Designing a helical binder for the PC4 C-terminal domain

This site poses a problem of mixed chemistry: leucines and isoleucines on a helix and its neighboring strand lie among charged and polar groups. A binder has to cover the greasy surface without stranding those groups away from water. The target is the transcriptional coactivator p15 (PC4) C-terminal domain-containing protein, and the design is a 92-residue helical minibinder.

Target sequence: MEENETLHTSADLADSEASVGPFRTLDGDTYWKLGDPRSMRRVVVRKYRGQVLIDVREYYRDPGSGEELPGRKGISLTAKQFRALQSLLPDIEVALQQLSRGD

Starting design: GSSSKRRARRRVEALAAIAARRGLSKAASSMRSTFEAVISASSSEEAEARLDEAEARVNKEAEEADGGGDEEIAIVLFRLLLFFERIFLSSS

A model of the two together, with the target as the first chain:
């Protein structure tokens, strides 16, 4: 992890914008942090068996090792499926607005 | 409790409606019946097992469906359903 980007984001904390990425794992995978810091959700782009996968998943901190490890709650999409999700975003936005109004 | 099941049913209906508007009525029906199987479970352990079985089925179909955009849309919607139900199962 480059500390220079962390120092730059420290200067930006007054604007309430936290660094959400991109970050890199030791294996070279790229990831971003999603939303609420308490939930530790990530979007990871990686290669697995020659396929590019987009994985959206909750992570947890292992109390024994201190490592942040992927949890069971997540979804893994191929590039094709990610593009299908993109095509669904307008419909999903309508659904979100309708559910929020009901709540 | 009953309010959490009502909210879950609304989410499933929203996803199924998206599928139906795309002409994917078989996927919409499968999503609803999978949801009903999960909420009818007698324990959270049984509900998770039913989610695991549904996820395995979707993964198998995804491997076999090297095909068109409609199949990919159905797979994505089904995976979103299972993802939401798993998240909210552990919250309630």
């Amino acid at each position: 992890m480059e500390e220079n980007e962390t120092l730059h984001t420290s200067a930006d904390l007054a604007d309430s914008e936290a660094s959400v990425g991109p970050f890199r794992t030791l294996d070279g995978d790229t990831y971003w942090k999603l939303g609420d810091p308490r939930s530790m959700r990530r979007v990871v782009v990686r290669k697995y068996r020659g396929q590019v996968l987009i994985d959206v998943r909750e992570y947890y901190r292992d109390p024994g090792s201190g490592e942040e490890l992927p949890g069971r709650k997540g979804i893994s999409l191929t590039a094709k499926q990610f593009r299908a999700l993109q095509s669904l975003l307008p419909d999903i936005e309508v659904a979100l607005q309708q559910l929020s109004r009901g709540d | 409790g009953s309010s959490s099941k009502r909210r879950a049913r609304r989410r499933v209906e929203a996803l199924a409606a998206i599928a139906a508007r795309r002409g994917l009525s078989k996927a919409a029906s499968s999503m609803r019946s999978t949801f009903e199987a999960v909420i009818s479970a007698s324990s959270s352990e049984e509900a998770e097992a039913r989610l695991d079985e549904a996820e395995a089925r979707v993964n198998k179909e995804a491997e076999e469906a090297d095909g068109g955009g409609d199949e990919e849309i159905a797979i994505v919607l089904f995976r979103l359903l299972l993802f939401f139900e798993r998240i909210f199962l552990s919250s309630s």

All structures and outcomes here are computed, and none has been confirmed by experiment. Each trial is compared with the baseline, the best design up to that point. Changes always refer to the binder.

1. What does S90G do to the binder's tail, where Ser90 hydrogen-bonds to the target's Lys73? Predicted binding is essentially unchanged, and the baseline stays. Glycine only grazes the lysine, so that hydrogen bond appears dispensable.

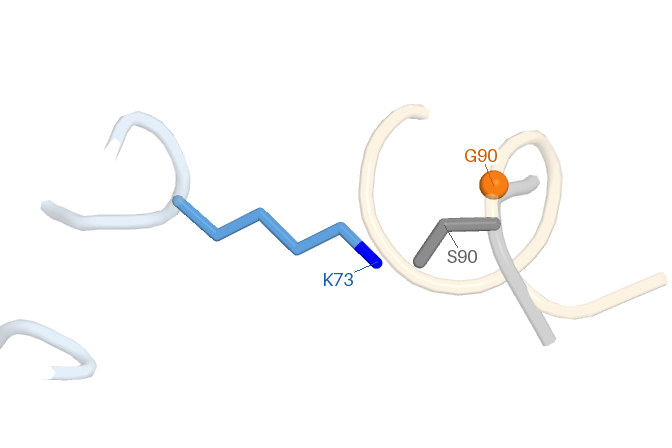
S90G beside the target's Lys73, with the old side chain in gray, the new one in orange and target residues in blue. Dashes in these pictures mark polar contacts in a single prediction; the description keeps to bonds found in a majority of the models.

2. How does I18N/S90W fare, replacing both that serine and first-helix Ile18, which rests against the target's Asp91 and Ile92? The pair is predicted to impair binding severely, leaving no reliable placement for the binder. Asparagine may suit the greasy contact poorly, or tryptophan may crowd the tail; the two cannot be separated.

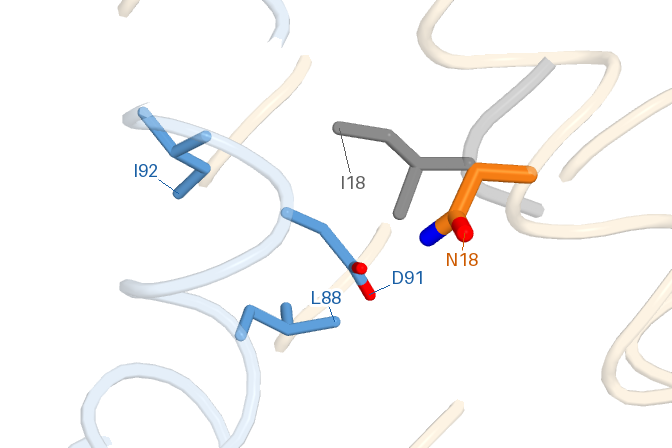
I18N near the target's Leu88, Asp91 and Ile92, with the variant laid onto the earlier design's pose.

3. In the binder's fourth helix, Val76 touches the target's Gln81 and Leu85, and Leu77 meets the target's Leu88. What follows from V76Q/L77F? The calculation strongly disfavors it and finds no trustworthy complex. Added polarity, added bulk or both could disturb this hydrophobic patch.

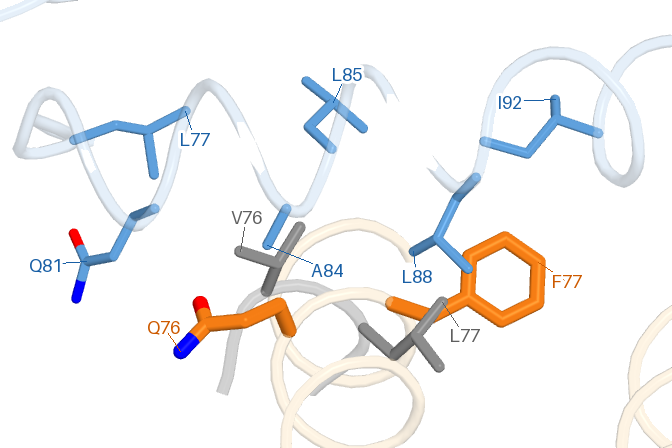
V76Q/L77F among the target's Gln81, Ala84, Leu85 and Leu88.

4. And V76W alone, at the same spot against the target's Gln81 and Leu85? This too is a large predicted loss, with the binder's position left uncertain. Tryptophan is hydrophobic, so the likely trouble is size: an indole ring needs far more room than valine.

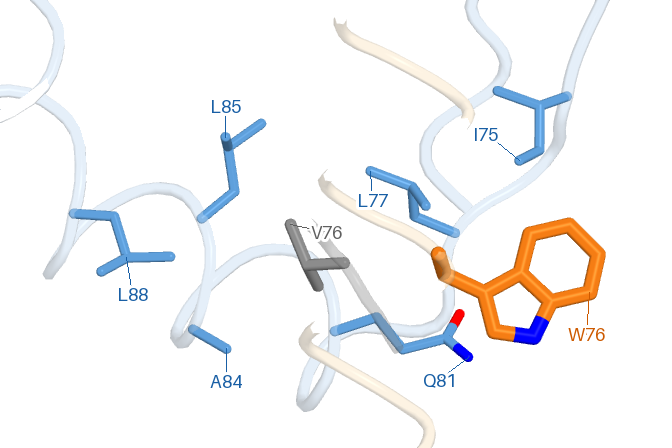
V76W near the target's Gln81, Leu85 and Leu88.

5. Binder Glu72, early in the fourth helix, lies against the target's Lys80 and Gln81 and hydrogen-bonds to the latter. What happens with E72V/S90G, which also removes the tail's bond to the target's Lys73? By the model, this variant is far less likely to bind, and no dependable arrangement emerges. Since S90G alone is neutral, suspicion falls on losing the glutamate's hydrogen bond in this setting, or on the combination.

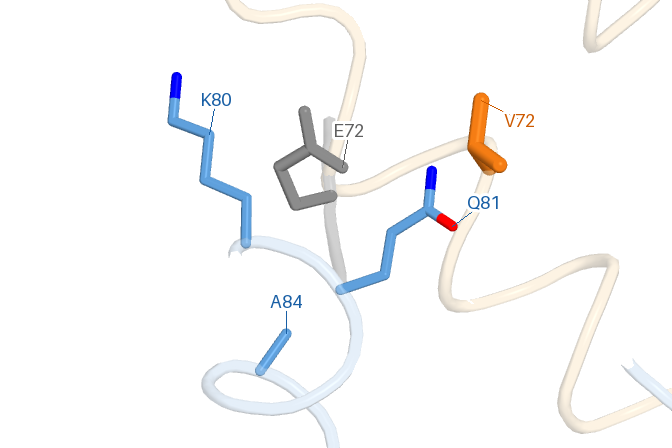
E72V near the target's Lys80, Gln81 and Ala84, with the variant laid onto the earlier design's pose.

6. What about A47R/R79K? Third-helix Ala47 has no lasting contact with the target, while fourth-helix Arg79 leans on the target's Ile75 and hydrogen-bonds to its Gln81. The pair is predicted to improve binding greatly and becomes the baseline. Lys79 keeps both interactions and adds a hydrogen bond to the backbone of the target's Ser76; Arg47 stays out of contact.

Nearby, binder Ile73 gains the target's Ala84, binder Ile75 reaches the target's Gln81, and binder Phe83 shifts from the target's Lys73 toward its Ile75. Binder Glu72 loses its hydrogen bond. The slimmer lysine plausibly lets the helix settle better, though neither change is tested alone.

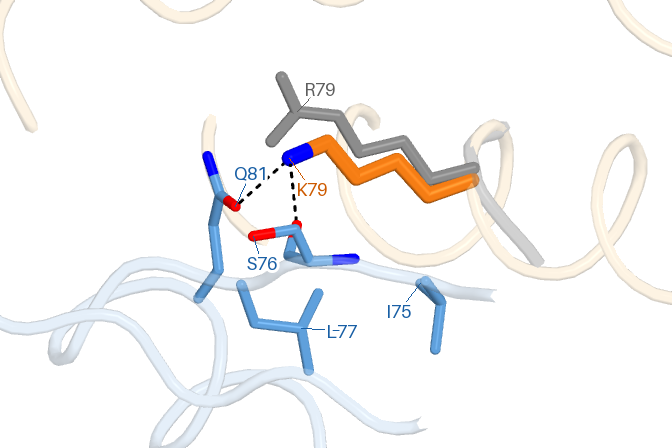
R79K beside the target's Ile75, Ser76 and Gln81.

7. Does S29R matter, at a second-helix position with no regular partner on the target? The calculation is indifferent, so the baseline stands. Arginine finds no partner either, probably because it sits too far away.

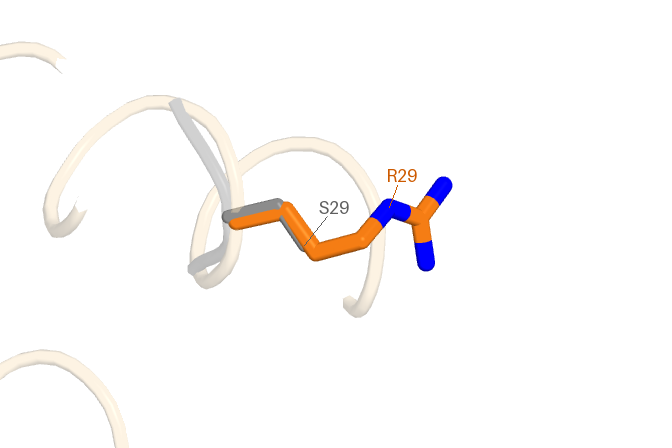
S29R, with no target residue close enough to draw.

8. First-helix Arg10 touches the target's Leu99, Gly102 and Asp103, hydrogen-bonding to the backbone of the first two and forming a salt bridge with the third. What does R10Y bring? It is predicted to impair binding. Tyrosine retains only the Leu99 contact, and binder Ile18 leaves the target's Ile92. A new salt bridge from binder Arg21 to the target's Asp91 apparently cannot replace arginine's hold on the end of the target helix.

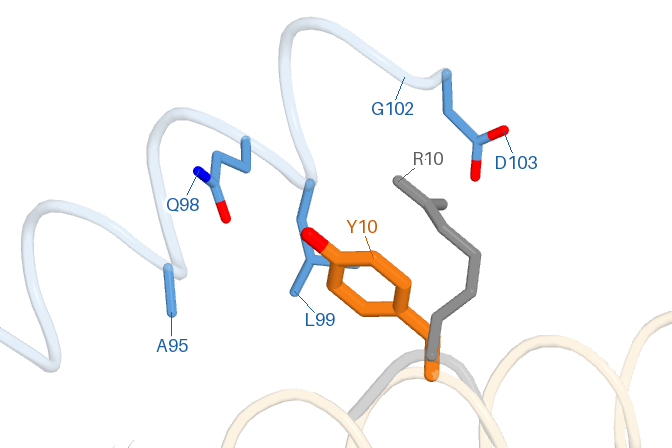
R10Y near the target's Leu99, Gly102 and Asp103.

9. Fourth-helix Arg86 touches the target's Lys73 and sits near its Arg72, a like charge. What if R10Y/R86E reverses that charge alongside the tyrosine change? The predicted loss is large, beyond that of R10Y alone. Tyr10 again meets only the target's Leu99, and Glu86 touches its Lys73 without forming a salt bridge. Binder Glu48 loses its bridge to the target's Arg72, and binder Ile73 leaves the target's Ala84, suggesting that the reversal unsettles the surrounding arrangement.

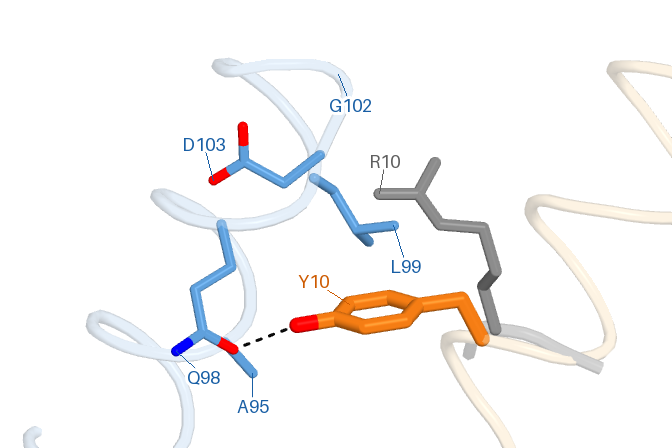
R10Y near the target's Gln98, Leu99, Gly102 and Asp103.

10. How much can L80I matter, swapping isomers where the fourth helix presses on the target's Ile75? The variant is much less likely to bind, by the model. Ile80 merely brushes the target's Ile75, Leu85 and Ile92, and the contact with the target's Ala84 disappears, although the Arg21 salt bridge forms. Branching closer to the backbone probably fills this space less well.

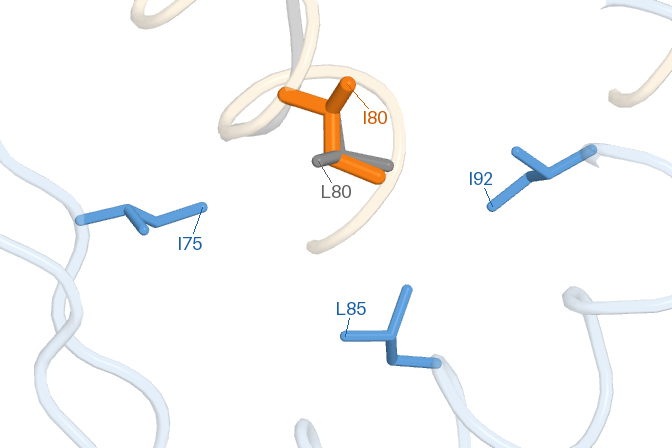
L80I among the target's Ile75, Leu85 and Ile92.

11. Third-helix Glu48 pairs with the target's Arg72, and binder Lys79 engages the target's Ile75, Ser76 and Gln81. Where does E48M/K79W lead? It is heavily disfavored by the calculation, which cannot place the binder with confidence. Methionine cannot make the salt bridge, and tryptophan is unlikely to reproduce lysine's hydrogen bonds; either could be responsible.

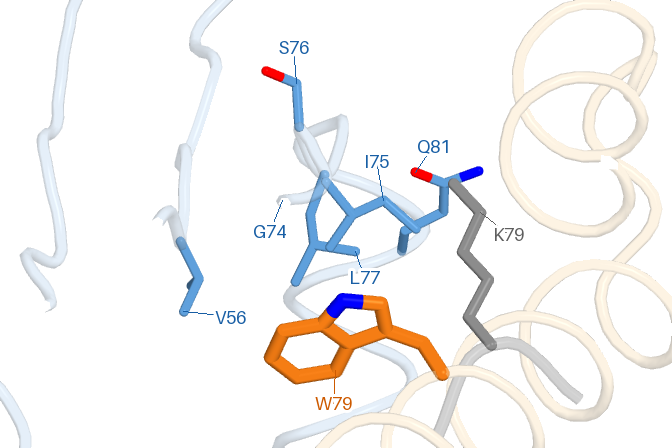
K79W near the target's Ile75, Ser76 and Gln81.

12. What comes of R10W/F83L, altering the arginine at the target helix's end and the fourth-helix phenylalanine that covers the target's Gly74 and Ile75? Predicted binding falls sharply. Trp10 keeps only the target's Leu99, while Leu83 keeps both strand contacts and adds the target's Lys73. Binder Arg21 and Glu72 also gain polar contacts. Losing arginine's bonds probably contributes, but the role of F83L is unresolved.

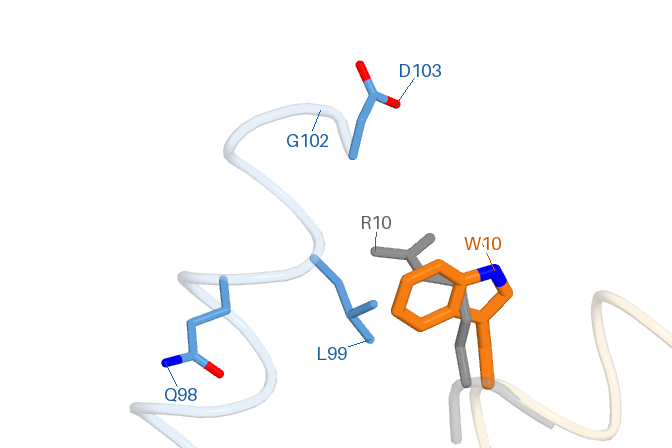
R10W near the target's Leu99, Gly102 and Asp103.

13. Does S90G behave differently on this baseline, where Ser90 both touches and hydrogen-bonds to the target's Lys73? Again the prediction hardly moves, and the change is not kept. Glycine lets go while binder Phe83 picks up the lysine, so the tail seems to contribute little.

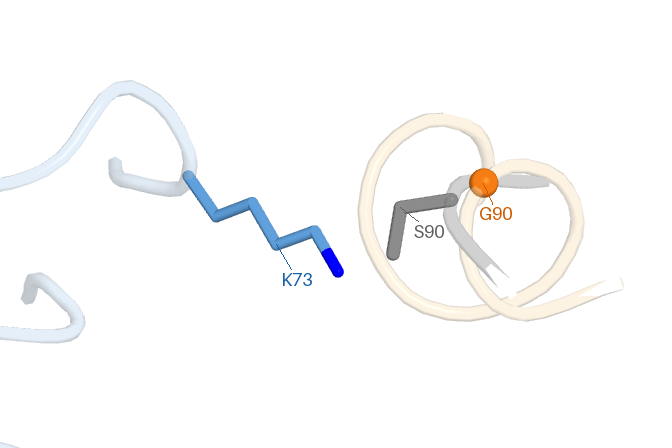
S90G beside the target's Lys73.

14. First-helix Arg22 bridges to the target's Asp91, hydrogen-bonds to its Ser87 backbone and shares its Leu88 with binder Leu77. How is R22L/L77M received? The result is a large predicted loss. Both new side chains make only glancing contact, and the target's Ala84 is released, though binder Arg21 takes over the bridge to Asp91. Lost polar anchoring and looser packing are both plausible causes.

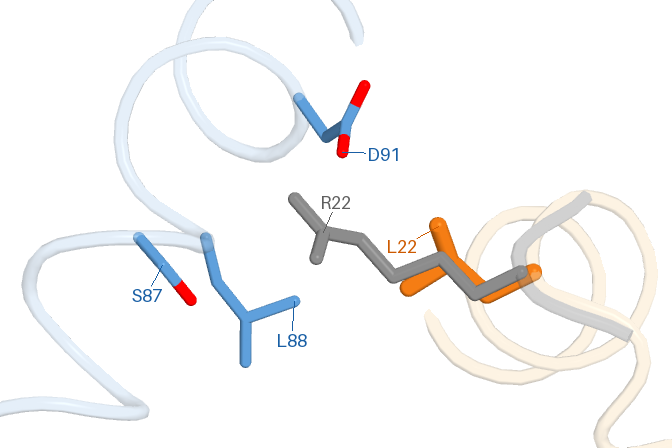
R22L near the target's Ser87, Leu88 and Asp91.

15. What does R86A do, removing the binder charge that sits against the target's Lys73 and near its Arg72? The calculation disfavors it. Alanine still touches the lysine, but binder Ile73 again parts from the target's Ala84. Arginine may help position the helix despite the nearby like charge, though the contacts do not show how.

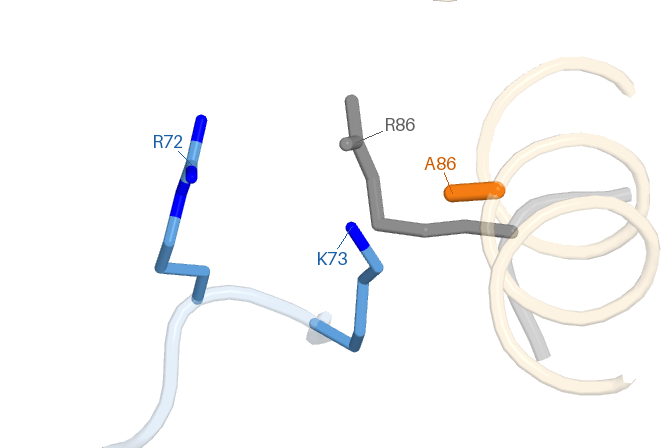
R86A near the target's Arg72 and Lys73.

16. Suppose R10L/K79L puts leucine at the binder positions that hydrogen-bond to the target helix's end and to its Ser76 and Gln81: what then? Binding is predicted to suffer greatly. Leu10 still touches the target's Leu99 and Leu79 its Ile75, but their hydrogen bonds and the Asp103 salt bridge are gone. Greasy contact alone seems insufficient at one or both positions.

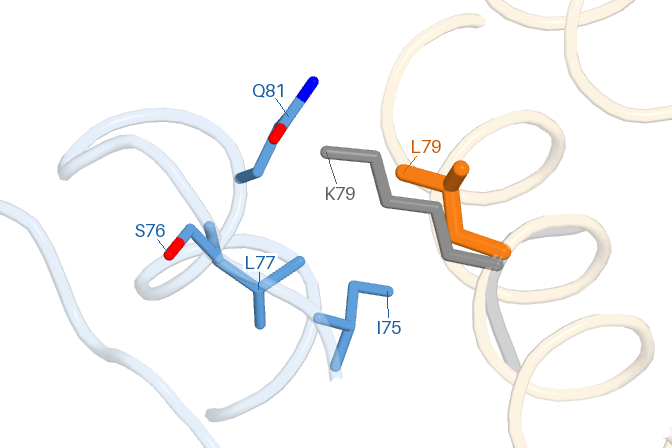
K79L beside the target's Ile75, Ser76 and Gln81.

17. Binder Glu72 now touches only the target's Lys80. What does E72V do by itself here? It is a predicted gain and becomes the baseline. Valine nestles against the target's Lys80, Gln81 and Ala84. Unlike in trial 5, the glutamate has no hydrogen bond to give up, which may explain why a compact nonpolar side chain now pays off.

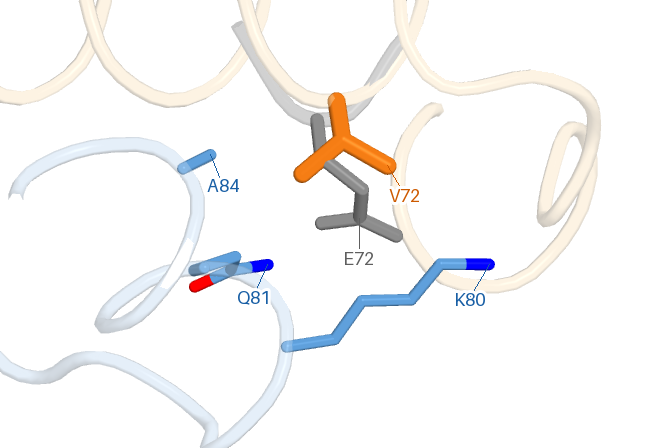
E72V against the target's Lys80, Gln81 and Ala84.

18. On this baseline, binder Arg10 hydrogen-bonds to the backbone of the target's Gln98 and touches its Leu99 and Gly102, while fourth-helix Glu85 has no persistent target contact. What is the effect of R10L/E85L? The model makes it less likely to bind. Neither leucine engages the target, and the Glu48 salt bridge breaks, although binder Arg11 reaches the target's Leu99 and Phe83 its Lys73. This fits a need for arginine at position 10, but E85L may share the cost.

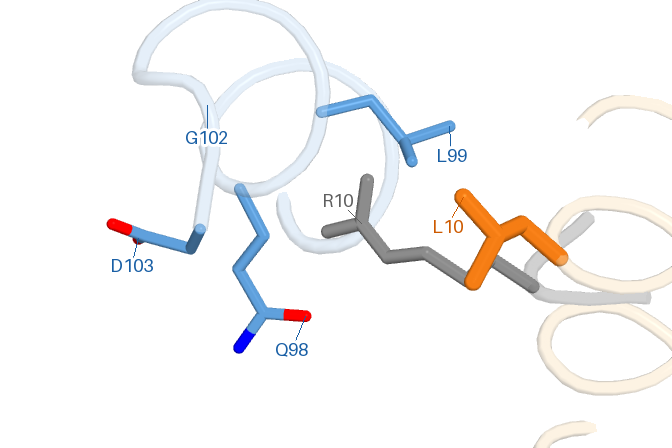
R10L near the target's Gln98, Leu99 and Gly102.

19. What about E36R, a charge reversal at a second-helix position that does not engage the target? Predicted binding stays about level, and the baseline is retained. Arg36 also stays clear, so its charge probably matters little to the interface.

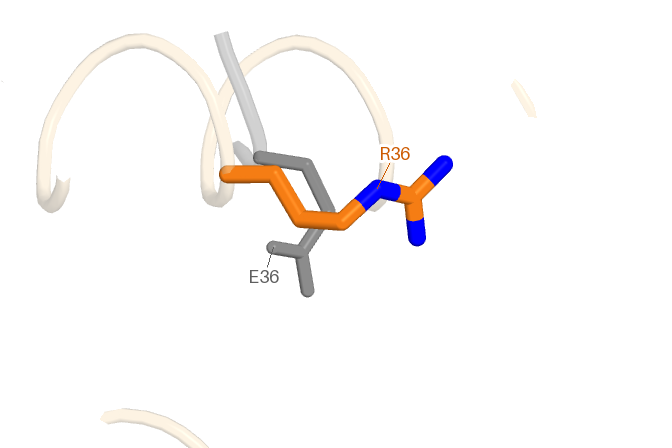
E36R, with no target residue near enough to draw.

The best design carries A47R/E72V/R79K. It is predicted to bind far better than the start, with a confidently modelled interface.

Final design: GSSSKRRARRRVEALAAIAARRGLSKAASSMRSTFEAVISASSSEEREARLDEAEARVNKEAEEADGGGDEVIAIVLFKLLLFFERIFLSSS

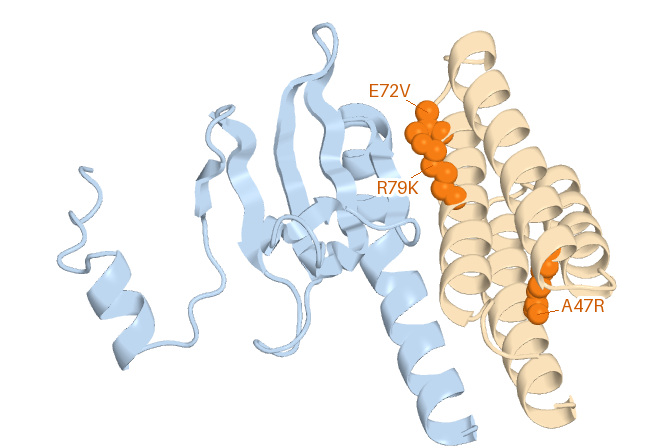
The final complex, with the target in pale blue, the binder in pale orange and side chains that differ from the start as orange spheres.

What, then, does this target want? The predictions favor a closely fitted aliphatic face on the binder's fourth helix: Ile73, Val76 and Leu77 around the target's Leu88, and Leu80 against the target's Ile75, with binder Phe83 alongside. They favor lysine at binder position 79, reaching the target's Ser76 backbone and Gln81, and in that setting valine at 72.

Around this core, the favored design keeps binder Arg10 at the end of the target helix, Ile18 and Arg22 near the target's Asp91, Glu48 and Asp52 paired with the target's Arg72, and Arg86 against the target's Lys73. Support is firmest for Arg10 and Arg86, which are each changed alone. Binder positions 29, 36 and 90 tolerate the single changes tried. The calculations argue against a bulky ring at 76, early branching at 80, trading hydrogen-bonding anchors for greasy side chains, and removing Arg86 merely because a like charge lies nearby.